# Minibinder substitutions against a Lactobacillus delbrueckii PAS domain-containing protein

The target is a PAS domain-containing protein from Lactobacillus delbrueckii.

Target sequence: MKKRSKQAELAKIAQSEAPIALYQSKSKQIKAIAVSKGLCELYGLPAAELKQLLEQDLFAGLHLDDQPGVQADLTSFTNRDSSGYQSIYRIKLPGQEDYVLFQAQGKFLEDTDCFLVWYTEIVDQPPAGPDHG

Starting binder sequence: RELNFKTPLGREMQRYMPKLWDFFQRAIDAANRKLKENPDMTGEEILAFVLQYLAADPEFRRDLREHKRLLRELKAQ

Structure prediction before any mutation:
Amino acid sequence: MKKRSKQAELAKIAQSEAPIALYQSKSKQIKAIAVSKGLCELYGLPAAELKQLLEQDLFAGLHLDDQPGVQADLTSFTNRDSSGYQSIYRIKLPGQEDYVLFQAQGKFLEDTDCFLVWYTEIVDQPPAGPDHG
Amino acid sequence: RELNFKTPLGREMQRYMPKLWDFFQRAIDAANRKLKENPDMTGEEILAFVLQYLAADPEFRRDLREHKRLLRELKAQ
Repeated sequence: MKKRSKQAELAKIAQSEAPIALYQSKSKQIKAIAVSKGLCELYGLPAAELKQLLEQDLFAGLHLDDQPGVQADLTSFTNRDSSGYQSIYRIKLPGQEDYVLFQAQGKFLEDTDCFLVWYTEIVDQPPAGPDHG
Repeated sequence: RELNFKTPLGREMQRYMPKLWDFFQRAIDAANRKLKENPDMTGEEILAFVLQYLAADPEFRRDLREHKRLLRELKAQ
């Protein structure tokens, strides 16, 4: 009994991988080369479908109001104007009705056109209202 | 993008974010060294190496699990 319970718990932990994708930045296009199981779980899609979605639109489901900022962050990063990618944005995941908040953080592999991005879902308080100092 | 973690659980979650980022950057540094030794690695092999590097660290596994638990609790309010 204890062995089976521990093995089941360890299996769940092993399947809960970090949500990471590998991208290639080439000729101002971003290709989704590989995705982790953790990212597949976060999106609710199998790896092949998730890669296709991200290759068609890296920002699939992104809130319209967040598009300019997210695009600027990505462009600054892929132009090497910043040493790391960081963006925080609202996204509607496949099959979901509500937006959730993601933080994406990324870094290029040295001497390559490939970069890894780690994704974190965030639950945060709404930004302060218009009279926030 | 200003994050505003006003609740105790939200502030606790925010403390784990820099720790997870630090683990990620160390895994990337290891991947860079691995690529120098094995320049023919595929994208899937590189990602698998990063994931295995992170998973081999019990502290990373604990911190990732705690981050996910806090996220789940915050969503339940």

All structures and outcomes here are computed predictions rather than measurements, and real binding may differ.

## Leu74Asn

With Leu74Asn, the binder is likely on par with the starting design. Leu74, in helix 3, rests against target Val123, and asparagine keeps that contact, so a hydrophobic side chain does not seem essential here. Binder Met13 also reaches Val123, while binder Leu71 leaves target Ile122. The starting design remains the parent sequence, the best so far and the basis of the next variant.

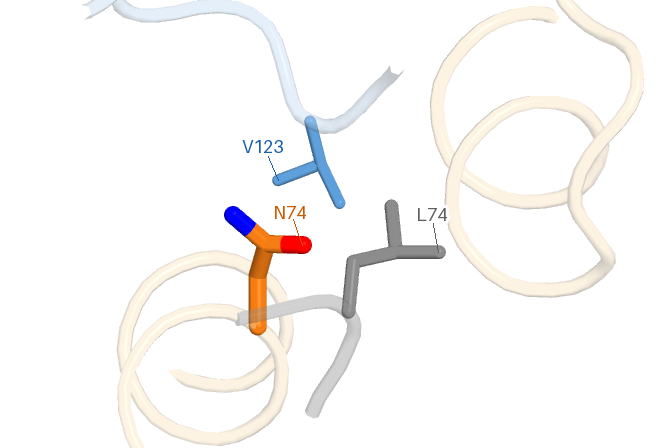
Leu74Asn beside target Val123, with the old side chain in gray, the new one in orange and the target's residues in blue. Here and below, any dashes link polar atoms that lie close in one sampled model; the text goes by what most predictions agree on, which may be fewer bonds.

## Ala31Ile

Taken on its own, Ala31Ile is predicted to be binding-neutral. Ala31, in helix 1, only grazes target Leu109, and the larger isoleucine does no more. New contacts from binder Ile28 to target Leu116 and from binder Ile46 to target Leu22 bring no evident benefit, and the substitution is dropped.

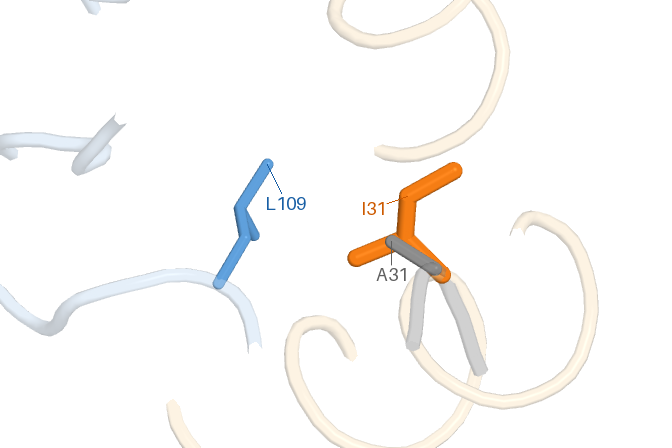
Ala31Ile beside target Leu109.

## Leu64Phe

Against the parent sequence, Leu64Phe likely wins on predicted binding. Leu64, in helix 3, only skims the target's Ser16, Glu17 and Ala18. Phenylalanine lies against the target loop of Glu17, Ala18 and Pro19 and reaches Trp118 on a strand.

The broad ring probably fills space that leucine leaves open, and proline and tryptophan both make good partners for an aromatic side chain. This seems to outweigh the contacts lost between binder His67 and target Thr120 and between binder Leu71 and target Ile122. The variant becomes the parent sequence.

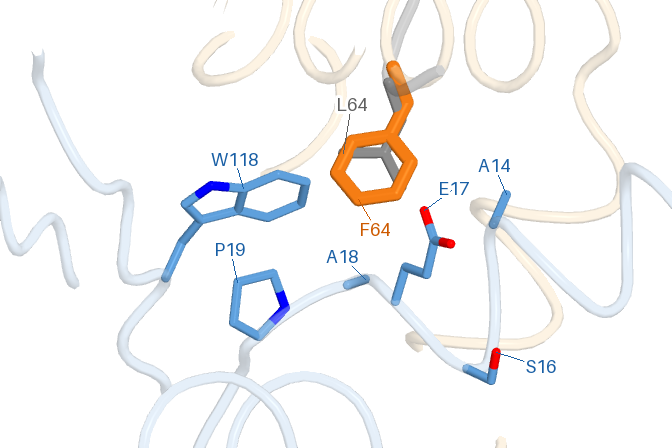
Leu64Phe with target Ser16, Glu17, Ala18, Pro19 and Trp118.

## Ile46Leu/Arg61Ala/Leu71Lys

A binder carrying Ile46Leu/Arg61Ala/Leu71Lys is likely level with the parent sequence. Leucine at 46, in helix 2, preserves the hydrophobic contact with target Leu109. In helix 3, position 61 has no lasting contact before or after. Lys71 stays against target Val123 and replaces leucine's packing against target Glu121 with a hydrogen bond to its backbone. Binder Phe5 loses a backbone hydrogen bond to target Asp124, so gains and losses may cancel. None of the substitutions is kept.

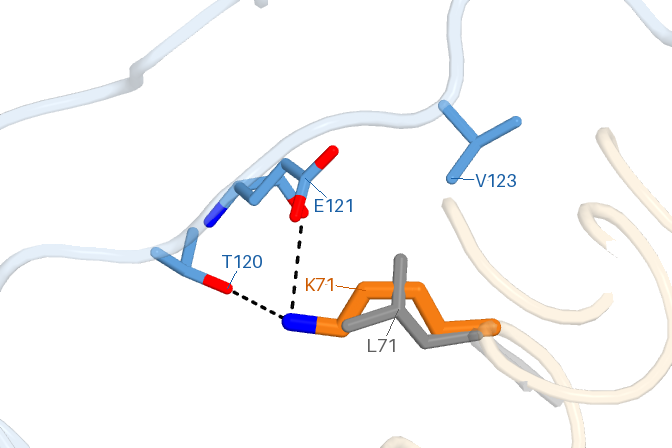
Leu71Lys with target Thr120, Glu121 and Val123.

## Gln52Asn

By itself, Gln52Asn appears neutral for predicted binding. Neither amide at this helix 2 position makes a stable contact with the target, which probably explains why shortening the side chain matters little. The parent sequence is unchanged.

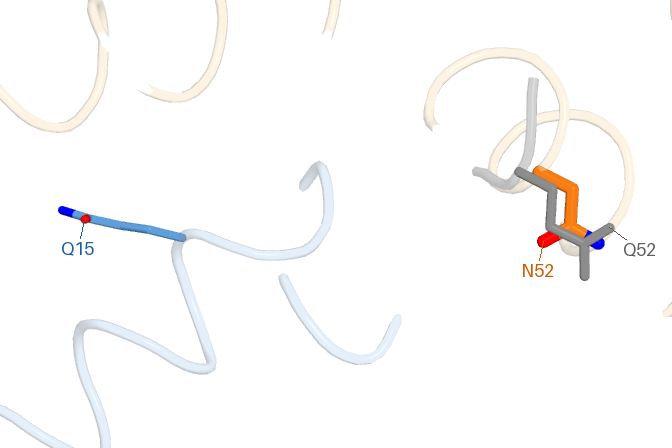
Gln52Asn with target Gln15.

## Asn32Asp/Gly43Glu/Val50Ala

Against the parent sequence, Asn32Asp/Gly43Glu/Val50Ala is expected to lose on binding. Asn32, in helix 1, touches target Leu109 and Glu110 and hydrogen-bonds to the Glu110 backbone. Aspartate keeps these contacts but puts a negative charge near that glutamate.

In helix 2, Glu43 presses against target Leu22 and Ile33, which glycine hardly reaches, and Ala50 gives up valine's light touch on target Ile20. Elsewhere, target Lys107 exchanges a hydrogen bond with binder Gln25 for a salt bridge with binder Asp29, and binder Phe5 leaves target Asp124. Charge repulsion and thinner hydrophobic packing are plausible causes, but their effects cannot be separated. The variant is discarded.

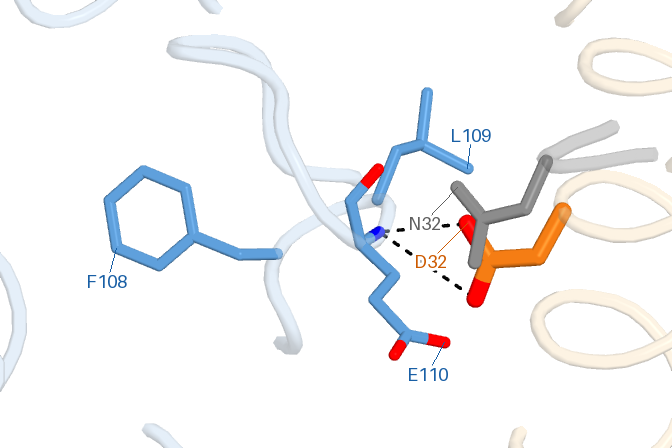
Asn32Asp with target Phe108, Leu109 and Glu110.

## Asn4Thr/Met13Phe/Asp22Gly

Asn4Thr/Met13Phe/Asp22Gly is predicted to give a better binder than the parent sequence. Asn4, in the N-terminal loop, only brushes target Asp124 in the parent sequence. Threonine sits against target Val123 and hydrogen-bonds to Asp124 through both backbone and side chain. Its methyl and hydroxyl groups suit this pairing of a nonpolar and an acidic residue.

In helix 1, Phe13 meets target Ile122 as methionine does, and position 22 has no lasting contact in either form. Some contacts disappear, including that of binder Phe5 with target Ile122. Firmer anchoring of the loop is a reasonable explanation, although no single substitution can be given the credit. All three enter the parent sequence.

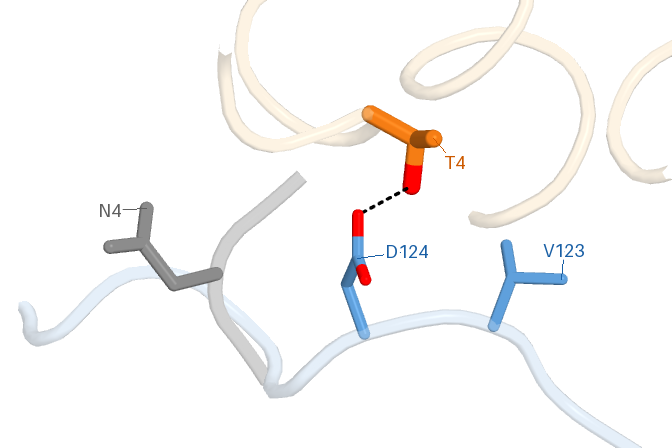
Asn4Thr with target Val123 and Asp124, with the old binder laid onto the new pose.

## Leu35Tyr

Taken alone, Leu35Tyr appears to leave modelled binding unchanged. This helix 1 side chain switches from target Leu109 to Thr112, apparently an even trade. Binder Leu3 and Met17 gain contacts while binder Leu51 loses target Glu17. Leucine is retained.

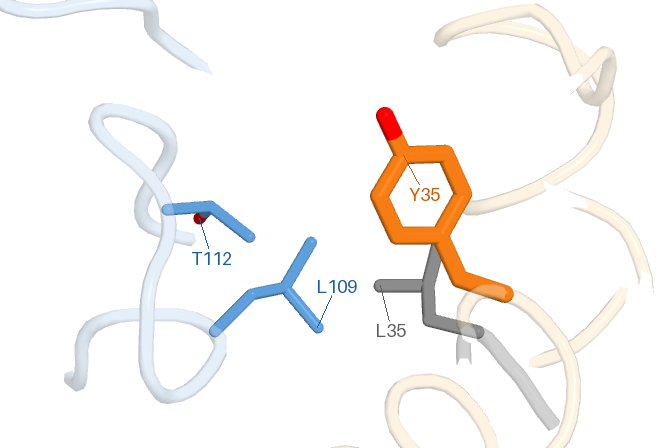
Leu35Tyr with target Leu109 and Thr112.

## Asn32Leu/Phe64Gly/Lys68Glu

Compared with the parent sequence, Asn32Leu/Phe64Gly/Lys68Glu likely loses on predicted binding. Glycine at 64 gives up all of the ring's packing against target Ser16 to Pro19 and Trp118. Leu32 still touches target Glu110, but its side chain cannot form the hydrogen bond. Glu68, in helix 3, loses lysine's marginal contact with target Gln15.

The binder shifts on the target, and its Lys36 salt bridge to target Glu110 breaks. Given the earlier gain from Phe64, removing the ring probably contributes, though the other substitutions may too. The parent sequence stands.

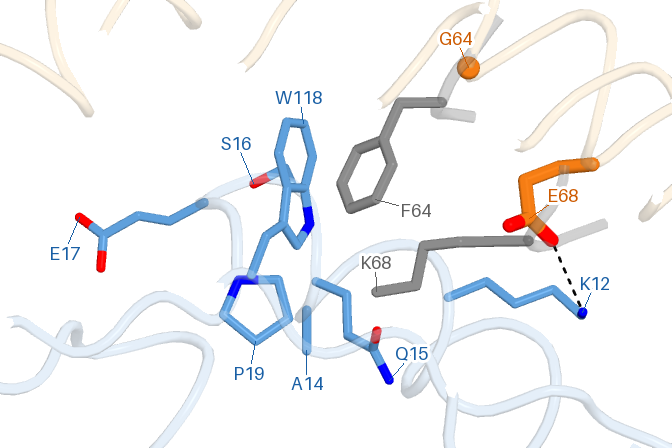
Phe64Gly/Lys68Glu with target Gln15, Ser16, Glu17, Pro19 and Trp118.

## Ile46Lys

With Ile46Lys, the binder is likely on par with the parent sequence. Lysine keeps the contact with target Leu109 and adds target Leu22, presumably because its long aliphatic stem can stand in for isoleucine. Binder Gln25 gains a hydrogen bond to target Lys107, while binder Lys36 loses its salt bridge. The substitution is not adopted.

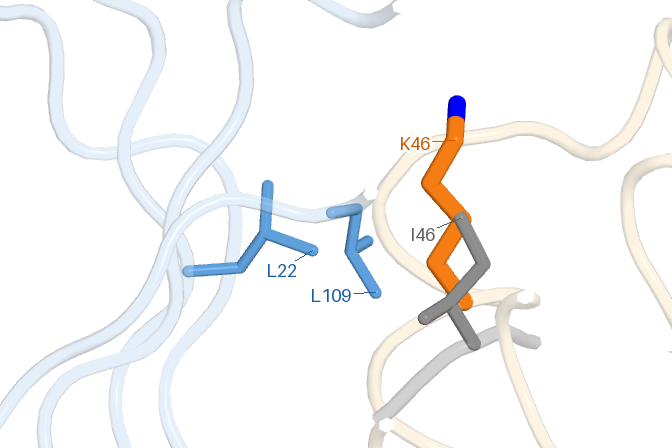
Ile46Lys with target Leu22 and Leu109.

## Leu54Ile

On its own, Leu54Ile is expected to be binding-neutral. Both isomers at this helix 2 position lie just within reach of target Ala18, Ile20 and Trp118, so moving the branch point seems to change little. Leu54 stays.

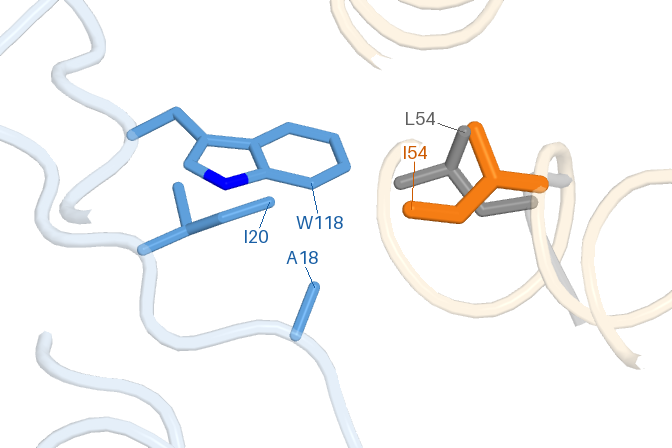
Leu54Ile with target Ala18, Ile20 and Trp118.

## Leu20Phe/Leu54Gly/Phe60Leu

Against the parent sequence, Leu20Phe/Leu54Gly/Phe60Leu is predicted to lose heavily on binding. These positions, one from each helix, converge on target Trp118. Phe20 maintains leucine's contact with it, but Leu60 loses the contact that phenylalanine makes, and Gly54 no longer reaches the target.

The binder settles differently, with its Phe23 meeting target Trp118 and its Phe24 trading target Ile20 for Gly106. The hydrophobic cluster around the tryptophan is probably disrupted, and glycine may also destabilize helix 2. The share of each substitution is unknown, and none is kept.

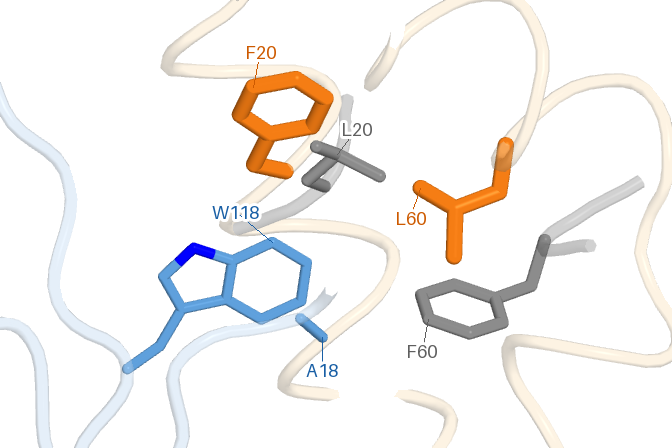
Leu20Phe/Phe60Leu with target Ala18 and Trp118.

## Phe64Tyr

Phe64Tyr likely leaves the binder level with the parent sequence. Tyrosine holds target Ala18 and Trp118 but no longer fits closely against Ser16, Glu17 or Pro19. This suggests that an aromatic ring spanning Ala18 and Trp118 matters more than the exact set of neighboring contacts. Phe64 is retained.

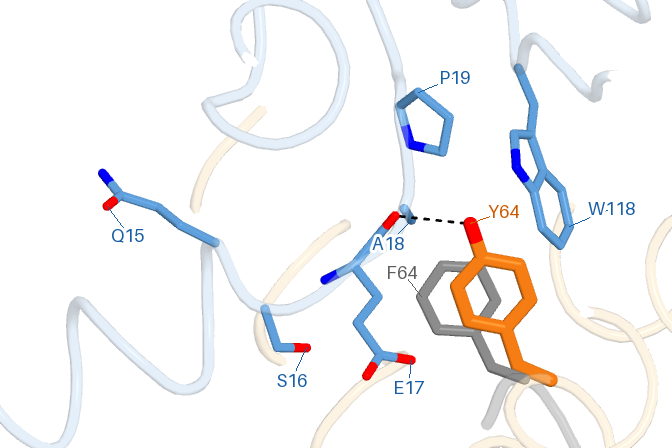
Phe64Tyr with target Gln15 to Pro19 and Trp118.

## Glu2Asn

Taken by itself, Glu2Asn appears neutral for computed binding. Neither residue at this N-terminal loop position engages the target consistently. Binder Arg1 comes near the similarly charged target Arg90, and binder Met17 picks up target Gln103, with no evident net effect. The parent sequence keeps Glu2.

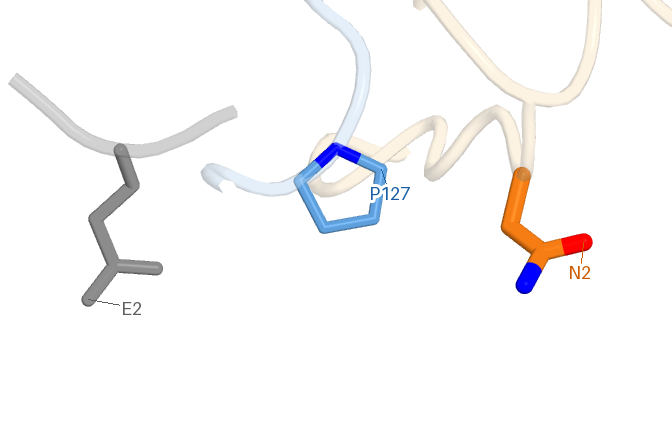
Glu2Asn with target Pro127, with the old binder laid onto the new pose.

## Asn32Ala

Against the parent sequence, Asn32Ala likely ties on predicted binding. Alanine loses the hydrogen bond to the target Glu110 backbone but nestles against Leu109 and Glu110. That bond therefore seems dispensable, and its loss alone is unlikely to explain the result of Asn32Leu/Phe64Gly/Lys68Glu. The substitution is not carried forward.

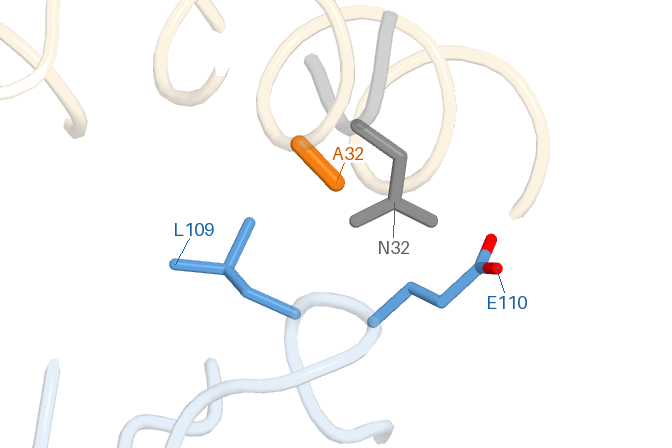
Asn32Ala with target Leu109 and Glu110.

## Asn32Thr

A binder with Asn32Thr is likely on par with the parent sequence. Threonine, also small and polar, reproduces both the packing against target Glu110 and the hydrogen bond to its backbone. Other contacts rearrange, and the salt bridge from binder Lys36 is again lost at no apparent net cost. Asn32 stays.

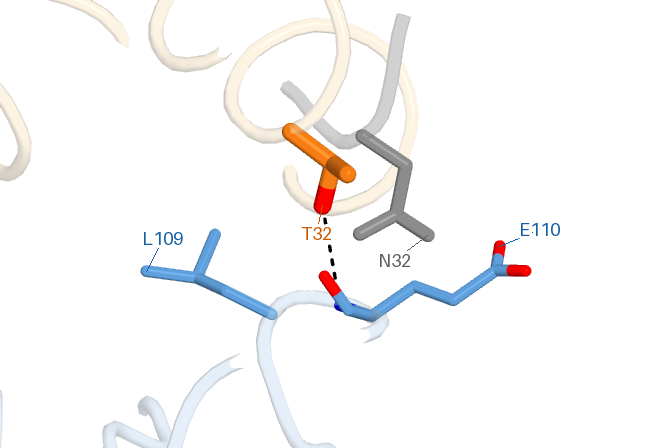
Asn32Thr with target Leu109 and Glu110.

## Thr4Lys/Ile28Tyr/Asn32Arg

Taken together, Thr4Lys/Ile28Tyr/Asn32Arg is predicted to be binding-neutral. In helix 1, Ile28 contacts target Lys107, whereas tyrosine also covers Phe108 and Leu109 and hydrogen-bonds to the Phe108 backbone. Arg32 replaces asparagine's hydrogen bond with a salt bridge to target Glu110.

Lys4, however, keeps target Val123 while losing the hydrogen bonds to Asp124, and binder Phe64 comes away from target Trp118. Gains in one region may offset losses in the others. The parent sequence is unchanged.

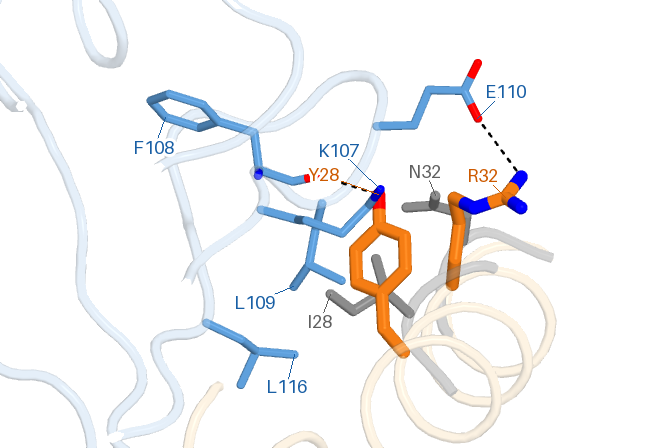
Ile28Tyr/Asn32Arg with target Lys107, Phe108, Leu109, Glu110 and Leu116.

## Glu44Val/Leu54Arg/Phe64His

Relative to the parent sequence, Glu44Val/Leu54Arg/Phe64His is expected to lose on binding by a wide margin. The variant cannot be placed reliably on the target, so any explanation rests on the old contacts. Valine at 44, in helix 2, cannot form glutamate's salt bridge to target Lys51. Arg54 would bring bulk and charge toward target Ala18, Ile20 and Trp118, and His64 offers the same region a smaller, more polar ring. Any of these could contribute, and the variant is discarded.

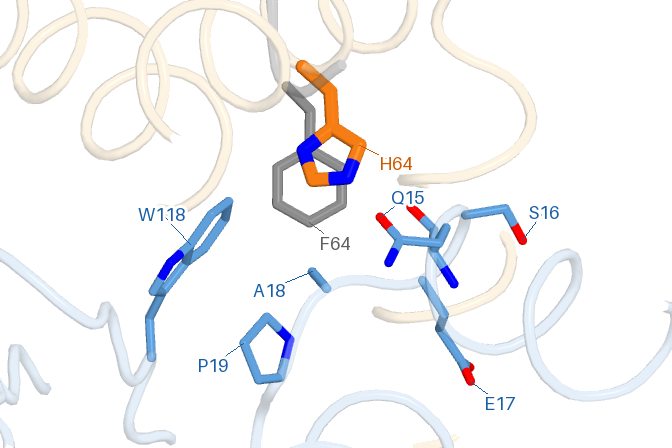
Phe64His with target Gln15 to Pro19 and Trp118, with the variant laid onto the earlier design's pose.

## Leu47Pro

Leu47Pro is predicted to give a poorer binder than the parent sequence. Leu47, in helix 2, fits against target Ile20, Ala34, Val35 and Ser36, whereas proline meets only target Leu22. The binder moves, losing the salt bridge from its Glu44 to target Lys51 and gaining one from its Lys68 to target Glu17. Lost packing is a probable cause, and proline, which lacks a backbone amide hydrogen, may also distort the helix. Leu47 is retained.

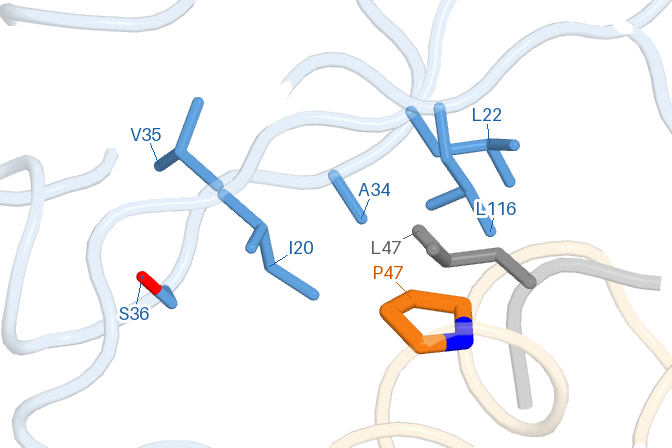
Leu47Pro with target Ile20, Leu22, Ala34, Val35 and Ser36.

## The final design: Asn4Thr/Met13Phe/Asp22Gly/Leu64Phe

The best design overall combines Leu64Phe with Asn4Thr/Met13Phe/Asp22Gly. It is predicted to bind far better than the starting design, and its interface is modelled with confidence.

Final binder sequence: RELTFKTPLGREFQRYMPKLWGFFQRAIDAANRKLKENPDMTGEEILAFVLQYLAADPEFRRDFREHKRLLRELKAQ

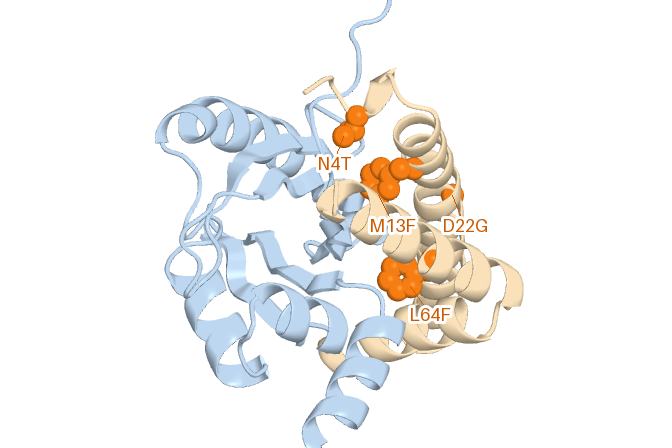
The whole final complex, with the target in pale blue, the binder in pale orange and the side chains that differ from the start as orange spheres.

## What this target wants from a binder

The predictions favor a hydrophobic face built around target Trp118 and Ile20. Binder Leu20, Phe24, Phe60 and Phe64 surround the tryptophan, with Leu54 at the margin, while binder Leu47 covers target Ile20 and Ala34 to Ser36. The clearest preference is for a large aromatic ring at binder position 64, where phenylalanine beats leucine and tyrosine does about as well as phenylalanine. Leucine and isoleucine both serve at 54.

Along target Ile122 to Asp124, the favored design has a small hydrogen-bond donor, Thr4, and a hydrophobic Phe13, though their benefit is seen only jointly with Gly22. Binder Lys36, Glu44 and Lys75 pair with target Glu110, Lys51 and Glu121 respectively, and the first of these bridges seems expendable. Binder positions 2, 31, 35, 46, 52 and 74 tolerate the substitutions tried, and position 32 accepts alanine or threonine. Extra contacts at such sites do not reliably improve predicted binding.

The predictions disfavor proline at binder position 47. On the less direct evidence of combined substitutions, they also argue against stripping bulk from positions 54, 60 and 64, bringing charged or polar side chains into the cluster around target Trp118, and placing an acidic residue at position 32 beside target Glu110.